# Shaping an antibody against an HPt domain

The binder, an antibody Fv, covers a mostly helical surface on an HPt domain-containing protein from Azospirillum. Small and nonpolar side chains lie between charged ones, beside a loop that exposes a glycine and a glutamate.

Target sequence: MSEPQADLLDEEQVSLLLEVLTAEDWDASVAGFTDNGRKTVDRLIAQASAGEPHDRTAHTLKGTALNLGAAALGRLAKELEHAPSADVVAQADHLCDLLERSLAALRTCKPIDV

Starting binder: VH: EVQLVQSGAEVKKPGASVKVSCKASGYDFTKYFMHWVRQAPGQGLEWIGGIGPKSGETIYRRKFQGRVTMTADTSTSTVYMELSSLRSEDTAVYYCARTKYMSLGYWGQGTLVTVSS VL: DVQVTQSPSSLSASVGDRVTITCRSSQSSPYHKTGYYVSWYLHKPGKAPQLLIYEGSNRASGVPDRFSGSGSGTDFTLTISSLQPEDFATYYCMQIYPQTFTFGQGTKVEIK

Predicted structure:
């Protein structure tokens, strides 16, 4: 079952960004996060699966998600930063789903613009 | 210098158990799982399972579930693998290995376990 | 269970030949498929396996540049561009799936 989407984004953070970015800059930021976010999630899951330290990768995901206002994703990344490898692997499908839902939500946000 | 040093060769009868050790040095033992891989004569490499030394968390390949037990002693930086109810097809060289870049980059020297009547 | 199949199971080649070994899994990684977490190993009798290639295409430290890896999805390839006498060995690929490591069955390379 999909989670309700009401709390995917930090609406204040997103509003602040949309006040200062052009539509083009916002679209570029979301595109950059799409690529880097997917790579970071894949690496996080692979590190946990191999039993390697994953805290730096989770920390990176947390920072980039929160900077763009992807609050739910940032909270999950924070939770996983110091979690056991088994917990990260158990959350792998949820993490991937949450990333994609966060990206979709970000794409619906537009500066009012000029 | 990551080093993994294993215990010596073992000869066992069918139905017995064997316990192989792997002593680690040159890195923070508590931050990486230790994995075990074996190779029977004329066969390929086969992953058995792994253990997180700090938590004691274990993951075993399904084939070995119920026959393998892995433990770790953080005070000696040593991982143990015990395989029970031995059969002749368990004759193999057993390796401990630690990951590097999500790959098995550091290997012990191997421990020959021979199971014979 | 994921199955990983190498091809060929064995081959004979001369020094200087180009050798290609393929690795196919029955299923792609469950991830977004942006990373290639396939590794390749060289194994000689009486020695521990040696990591050659990690993350699909990166050479491990000290591995000669005649070894290269490529591929995506379910299909990966190890290439030895000019076979040397010391390359007589059995080669394995390995894939990670959530908390499991799966080796291919191996490819024995014999030098004529």
């Amino acid at each position: 079952m999909s989670e309700p989407q009401a709390d995917l984004l930090d609406e204040e953070q997103v509003s602040l960004l949309l006040e200062v970015l052009t539509a083009e800059d916002w679209d570029a930021s979301v595109a950059g996060f799409t690529d880097n976010g997917r790579k970071t999630v894949d690496r996080l899951i692979a590190q946990a699966s191999a039993g390697e330290p994953h805290d730096r990768t989770a920390h990176t995901l947390k920072g980039t998600a929160l900077n763009l206002g992807a609050a739910a994703l940032g909270r999950l990344a924070k939770e996983l930063e110091h979690a056991p490898s088994a917990d990260v692997v158990a959350q792998a499908d949820h993490l991937c789903d949450l990333l994609e839902r966060s990206l979709a939500a970000l794409r619906t946000c537009k500066p009012i613009d000029v | 210098e990551v080093q993994l040093v294993q215990s010596g060769a073992e000869v066992k009868k069918p139905g017995a158990s064997v316990k192989v050790s792997c002593k680690a040095s040159g890195y923070d033992f508590t931050k990486y799982f230790m994995h075990w891989v074996r190779q029977a004569p004329g066969q390929g490499l086969e992953w058995i399972g792994g253990i997180g030394p700090k938590s004691g968390e274990t993951i075993y390949r399904r084939k070995f579930q119920g026959r393998v037990t892995m433990t770790a002693d953080t005070s000696t930086s040593t991982v143990y693998m015990e395989l029970s109810s031995l059969r002749s097809e368990d004759t193999a060289v057993y390796y401990c290995a630690r990951t590097k870049y999500m790959s098995l980059g550091y290997w012990g020297q191997g421990t020959l376990v021979t199971v014979s009547s | 269970d994921v199955q990983v199949t190498q091809s060929p199971s064995s081959l004979s080649a001369s020094v200087g030949d180009r050798v290609t070994i393929t690795c196919r899994s029955s299923q792609s990684s469950p991830y977004h498929k942006t990373g290639y977490y396939v590794s390749w190993y060289l194994h000689k009798p009486g020695k521990a396996p040696q990591l050659l290639i990690y993350e699909g295409s990166n050479r491990a430290s000290g591995v000669p540049d005649r070894f290269s890896g490529s591929g995506s999805g379910t299909d990966f390839t190890l290439t030895i561009s000019s076979l040397q006498p010391e390359d007589f060995a059995t080669y394995y690929c390995m894939q990670i799936y959530p908390q499991t490591f799966t080796f291919g069955q191996g490819t024995k390379v014999e030098i004529k």

All structures and binding effects described here are computed predictions, not laboratory measurements. Numbering is sequential along each chain. Binder residues are marked heavy or light, and unmarked residues are the target's. The starting binder is the first lead.

## Heavy K31D + light Y31V + light F101N

Q: Heavy K31 grazes the target's G51–P53 loop, light Y31 rests on D42 and I45, and light F101 covers A50. What do these swaps do?

A: The design ranks lower. Light V31 meets C96 instead, and light N101 only brushes S49, suggesting a cost from lost aromatic packing.

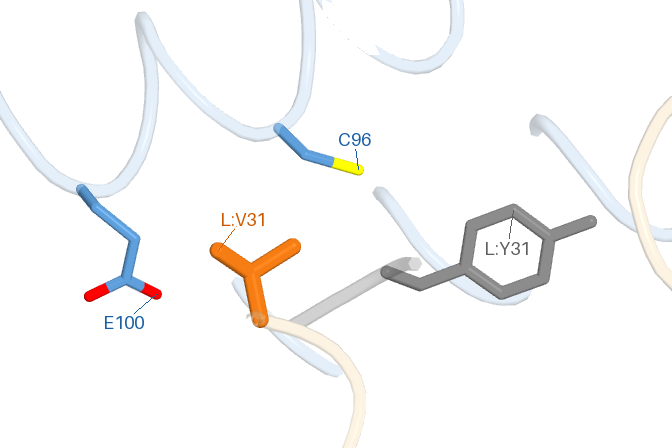
Light Y31V near C96 and E100, with the old side chain gray, the new orange and target residues blue. Here and below, any dashes link polar atoms that lie close in one sampled model; only those that persist from model to model count as bonds in the text.

## Heavy Y32D + heavy F33Q + light H32M

Q: Heavy Y32 lies against E52 and P53, heavy F33 against G51 and S85, and light H32 hydrogen-bonds to D42 and E100. What follows their replacement?

A: Predicted affinity falls sharply. No reliable pose emerges, possibly because the target loop loses two aromatic partners.

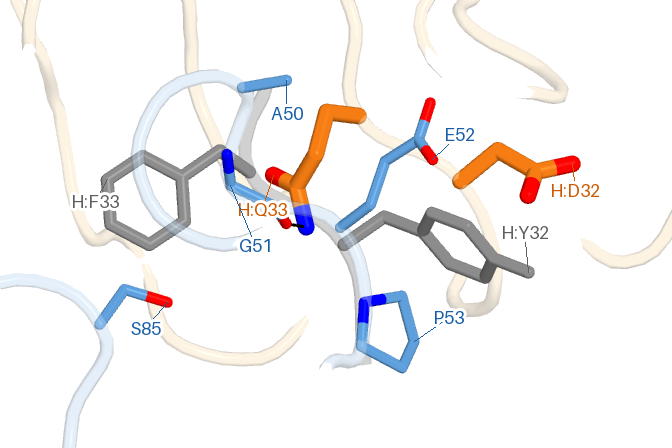
Heavy F33Q + heavy Y32D beside G51, E52 and P53.

## Heavy M102R + light Y97L

Q: Heavy M102 nestles among A46, Q47, A50 and E52, while light Y97 skims S49. How do arginine and leucine fare?

A: This design ranks far lower and cannot be placed with confidence. Arginine may suit the alanine-rich patch poorly.

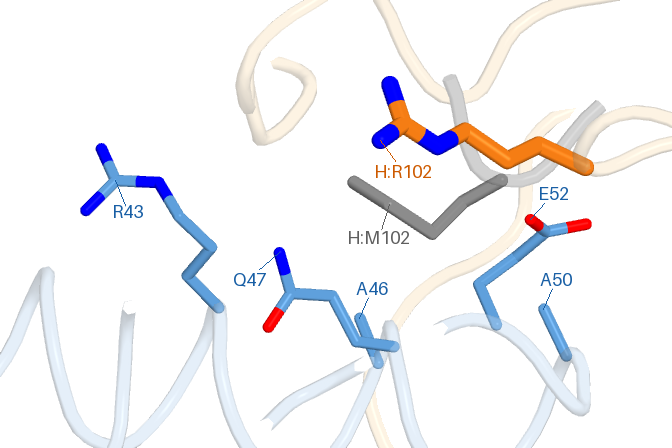
Heavy M102R among A46, Q47, A50 and E52.

## Heavy Y32K + light Q99D + light F101S

Q: Heavy Y32 contacts E52 and P53, light Q99 touches V89, and light F101 covers A50. What happens with more polar replacements?

A: Much weaker binding is predicted, with no dependable pose. Lost nonpolar contact is a plausible cause.

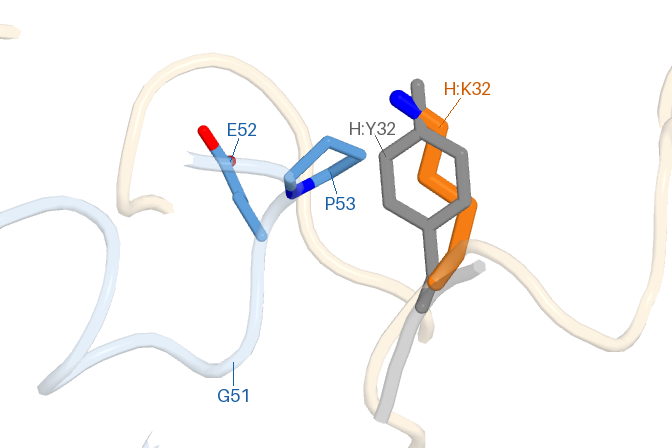
Heavy Y32K beside G51, E52 and P53.

## Heavy K31S + light H32V + light Q99M

Q: Heavy K31 grazes the target loop, light H32 bonds to D42 and E100, and light Q99 touches V89. Does the ranking move?

A: It barely shifts, so the lead stays. Light V32 meets I45 and A46, light M99 spans S49 and V89, and light Y31 bonds to D93. These gains may offset the lost histidine bonds.

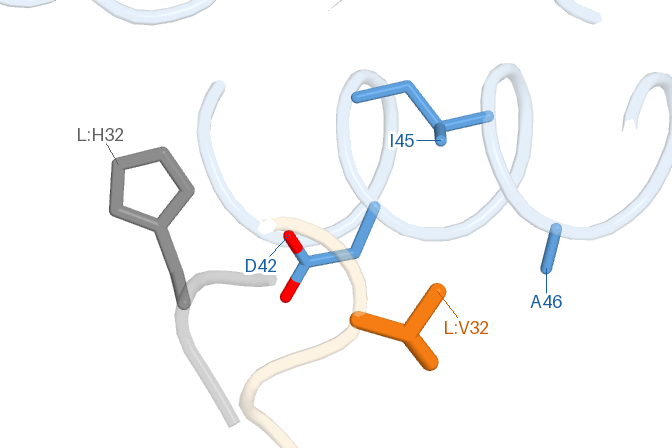
Light H32V near D42, I45 and A46.

## Heavy F33N + light E55T

Q: Heavy F33 covers G51 and pairs with its backbone, while light E55 forms a salt bridge with R43. What do smaller, neutral residues bring?

A: They are expected to reduce affinity greatly. The pose is uncertain, and losing either the ring or the charge pair could be responsible.

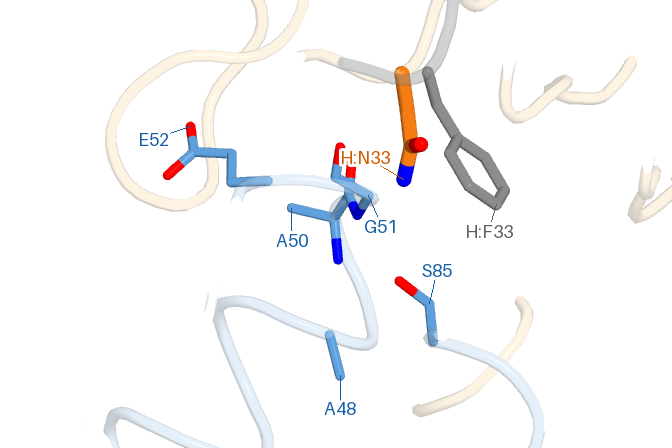
Heavy F33N near G51 and S85.

## Heavy Y32L + heavy F33Y + light Y37D

Q: Heavy Y32 and heavy F33 flank the target loop, and light Y37 leans on R43 and A46. How does this combination compare?

A: The modelled interface deteriorates. The G51 backbone bond survives, but the swapped positions lose packing against P53, S85 and R43. A new contact between light Y36 and R43 apparently cannot compensate.

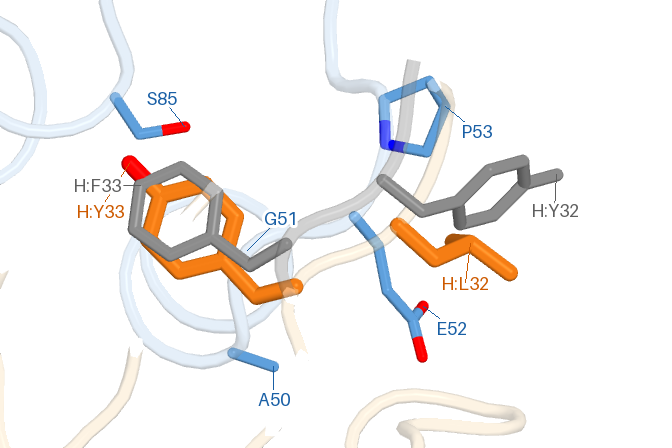
Heavy F33Y + heavy Y32L around G51, E52, P53 and S85.

## Light P98L + light Q99F

Q: Light P98 scarcely reaches S49 and V89, and light Q99 rests on V89. What do larger hydrophobic residues do here?

A: Predicted affinity rises, making this the current lead. Both new residues contact V89 and hydrogen-bond to S49 through their backbones. Light F99 also covers S49, S85 and A86, and light Y31 bonds to D93. Fuller nonpolar coverage probably helps, as may freeing the backbone from proline.

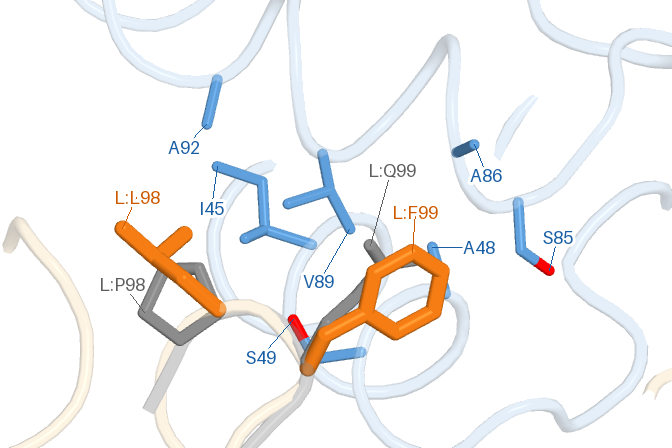
Light Q99F + light P98L near S49, S85, A86 and V89.

## Heavy S55N + heavy K100A + light T100S

Q: Heavy S55 and light T100 make no lasting target contact, while heavy K100 bonds to E52 through its backbone. Do these swaps matter?

A: The design ranks higher, and all three join the current lead. Heavy A100 keeps the bond, heavy N55 brushes P84, and heavy T99 gains a bond to the A50 backbone. Trimming lysine may let the binder's loop settle, though no swap is isolated.

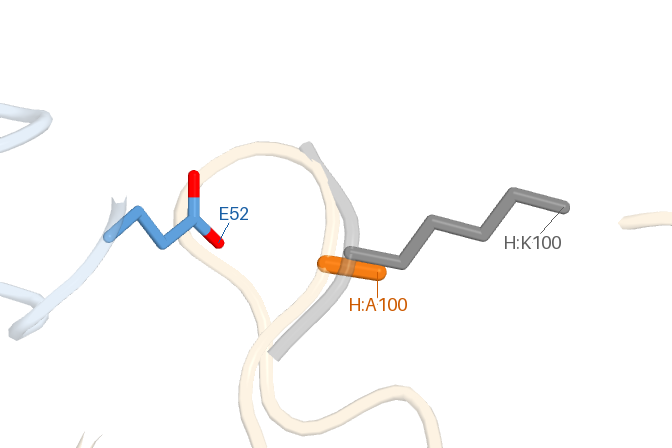
Heavy K100A beside E52.

## Heavy Y101E + light I96L

Q: The heavy Y101 backbone bonds to E52, and light I96 sits on S49 and A50. What changes?

A: Predicted affinity holds about level, and neither swap is kept. Those contacts persist and heavy E101 adds a salt bridge to R43, perhaps offset by heavy T99 losing its A50 bond.

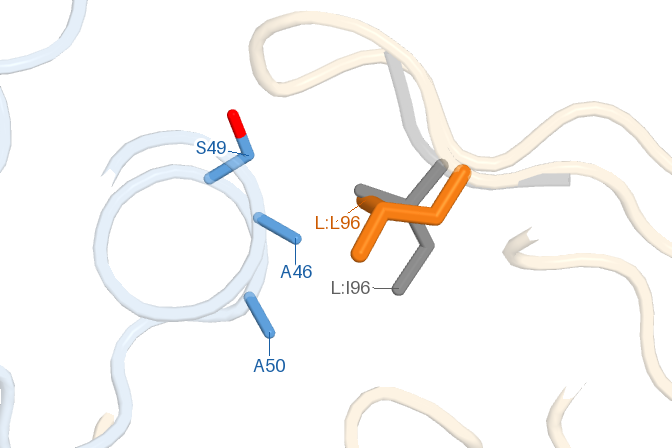
Light I96L near S49 and A50.

## Heavy Y32N + heavy M102E + light L98F

Q: Heavy Y32 contacts E52 and P53, heavy M102 covers A46, Q47 and A50, and light L98 engages S49 and V89. How does the interface respond?

A: The modelled interface deteriorates badly. Heavy E102 pairs with R43 but sits near E52, which likely repels it. Heavy N32 only grazes the target loop, and light F98 lacks the S49 bond.

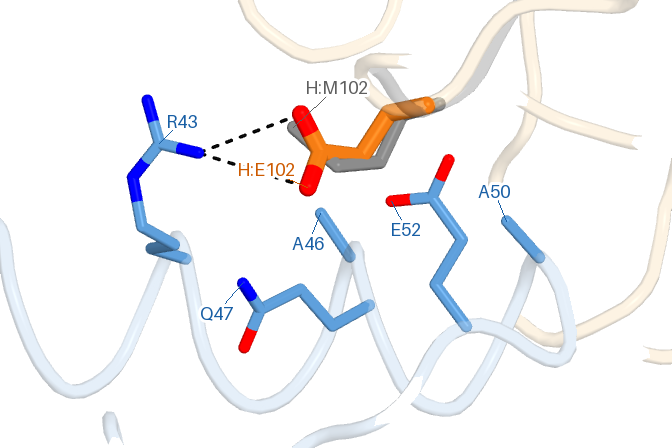
Heavy M102E near R43, A46 and E52.

## Heavy F33S + light Y37R

Q: Heavy F33 covers G51 and S85, and light Y37 lies against R43 and A46. Can serine and arginine stand in?

A: The design is predicted to bind far more weakly, and its placement is unresolved. Lost ring packing and repulsion from R43 are both plausible causes.

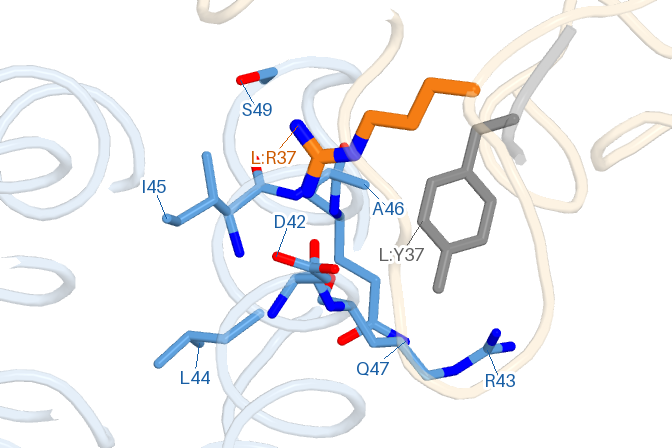
Light Y37R near R43 and A46.

## Heavy Y32V + heavy T99F + heavy Y101H

Q: All three original residues contact E52, and heavy T99 also bonds to A50. Where does this design rank?

A: It ranks far lower, without a trustworthy pose. Phenylalanine lacks threonine's hydrogen-bonding hydroxyl and may crowd the target loop.

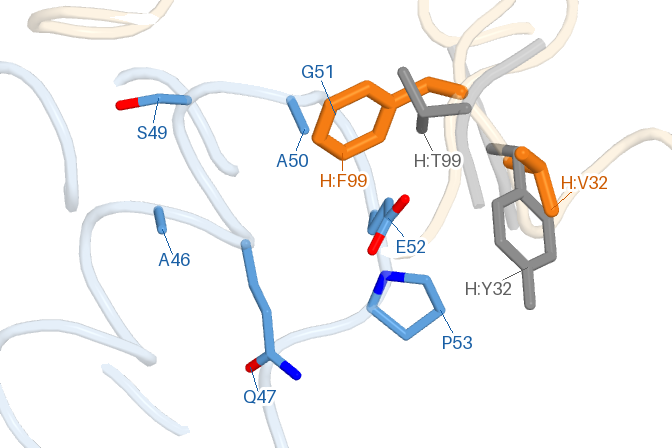
Heavy T99F + heavy Y32V around A50, E52 and P53.

## Heavy M102G + light H32N + light L98P

Q: Heavy M102 covers the patch around A46, light H32 bridges D42 and E100, and light L98 bonds to S49. What comes of shrinking them?

A: Predicted affinity falls steeply. Heavy G102 retains only its E52 backbone bond, light N32 reaches only D42, and the restored proline loses the S49 bond. These losses probably add up.

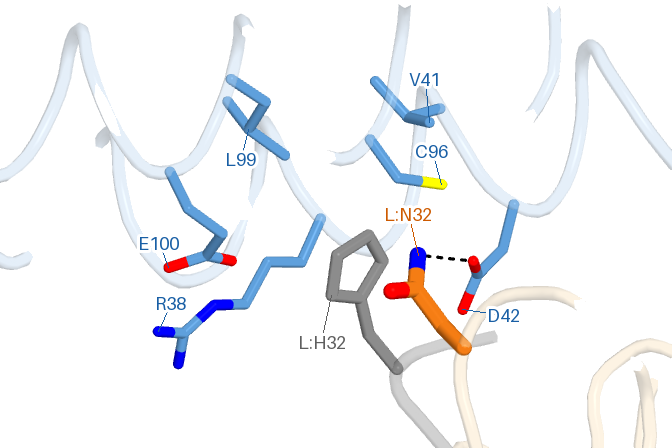
Light H32N near R38, D42 and E100.

## Heavy H35I + heavy A100H + light Y31S

Q: Heavy H35 bonds to A50, heavy A100 to E52, and light Y31 to D42 and D93 while covering I45, A92 and C96. What is the effect?

A: The swaps are expected to reduce affinity substantially. Heavy H100 keeps its backbone bond, but heavy I35 loses steady contact and light S31 reaches only D42 and C96. Light H32 also releases E100, so the damage seems to spread.

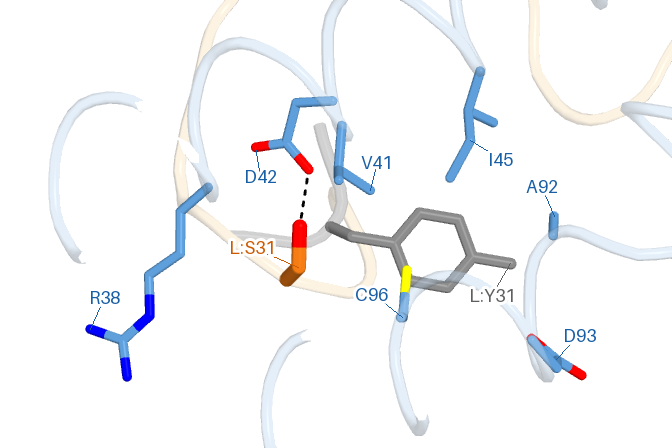
Light Y31S among D42, I45, D93 and C96.

## Light T34Y + light F101M

Q: Light T34 bonds to D42 through both backbone and side chain, and light F101 covers A50. How does this pair perform?

A: Weaker binding is predicted. Light M101 still covers A50, while light Y34 touches R38 and K39 but makes neither D42 bond, the likelier cost.

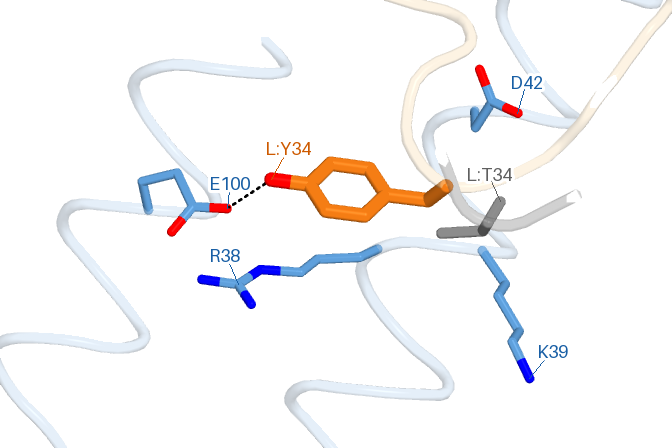
Light T34Y near R38, K39 and D42.

## Heavy Y32R + heavy E57L

Q: Heavy Y32 rests on E52 and P53, and heavy E57 bonds to the A86 backbone. What does changing their charges do?

A: The design ranks much lower. Heavy R32 gains a salt bridge with E52, but heavy L57 loses the A86 bond and light Y31 leaves I45 and A92. The losses seemingly outweigh the new charge pair.

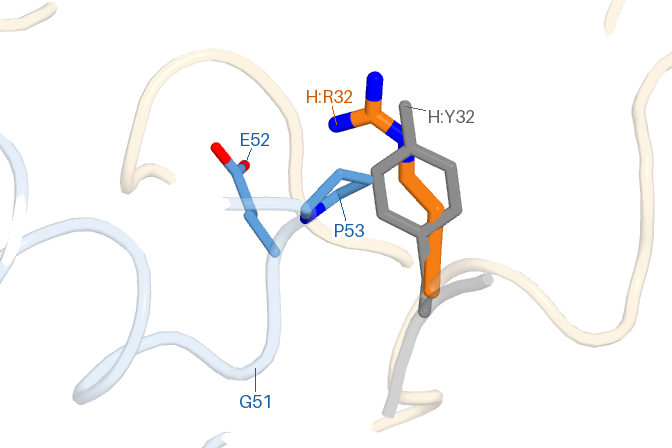
Heavy Y32R beside E52 and P53.

## What this target wants

The best design carries light P98L + light Q99F + heavy S55N + heavy K100A + light T100S. It ranks far higher than the start, and its interface is predicted with moderate confidence.

Final binder: VH: EVQLVQSGAEVKKPGASVKVSCKASGYDFTKYFMHWVRQAPGQGLEWIGGIGPKNGETIYRRKFQGRVTMTADTSTSTVYMELSSLRSEDTAVYYCARTAYMSLGYWGQGTLVTVSS VL: DVQVTQSPSSLSASVGDRVTITCRSSQSSPYHKTGYYVSWYLHKPGKAPQLLIYEGSNRASGVPDRFSGSGSGTDFTLTISSLQPEDFATYYCMQIYLFSFTFGQGTKVEIK

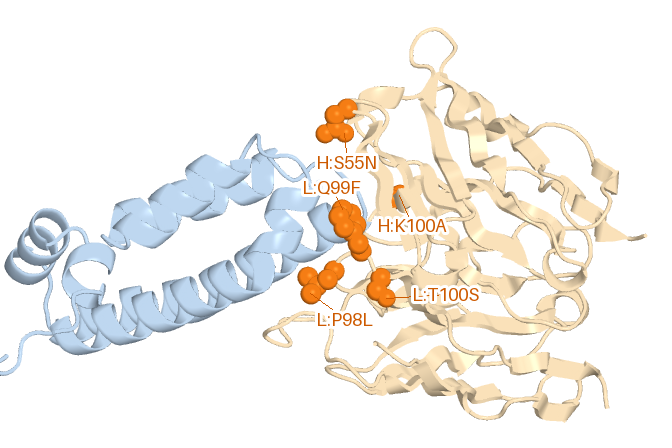
The final complex, with the target pale blue, the binder pale orange and changed side chains as orange spheres.

Because swaps come in groups, preferences at single positions are inferences. Around A50–P53, the predictions favor rings at heavy Y32, heavy F33 and light F101, hydrogen-bonding side chains at heavy H35 and heavy T99, small heavy A100 and uncharged heavy M102. Near S49 and V89, they favor hydrophobic light L98 and light F99. Around D42 and R43, they favor tyrosines at light Y31 and light Y37 and the small hydroxyl side chain of light T34, while light H32 appears replaceable when other contacts compensate.

Designs fare poorly in the predictions when they strip those rings, put charge at heavy M102 or bulk at heavy T99, or give up established packing and hydrogen bonds for a new salt bridge.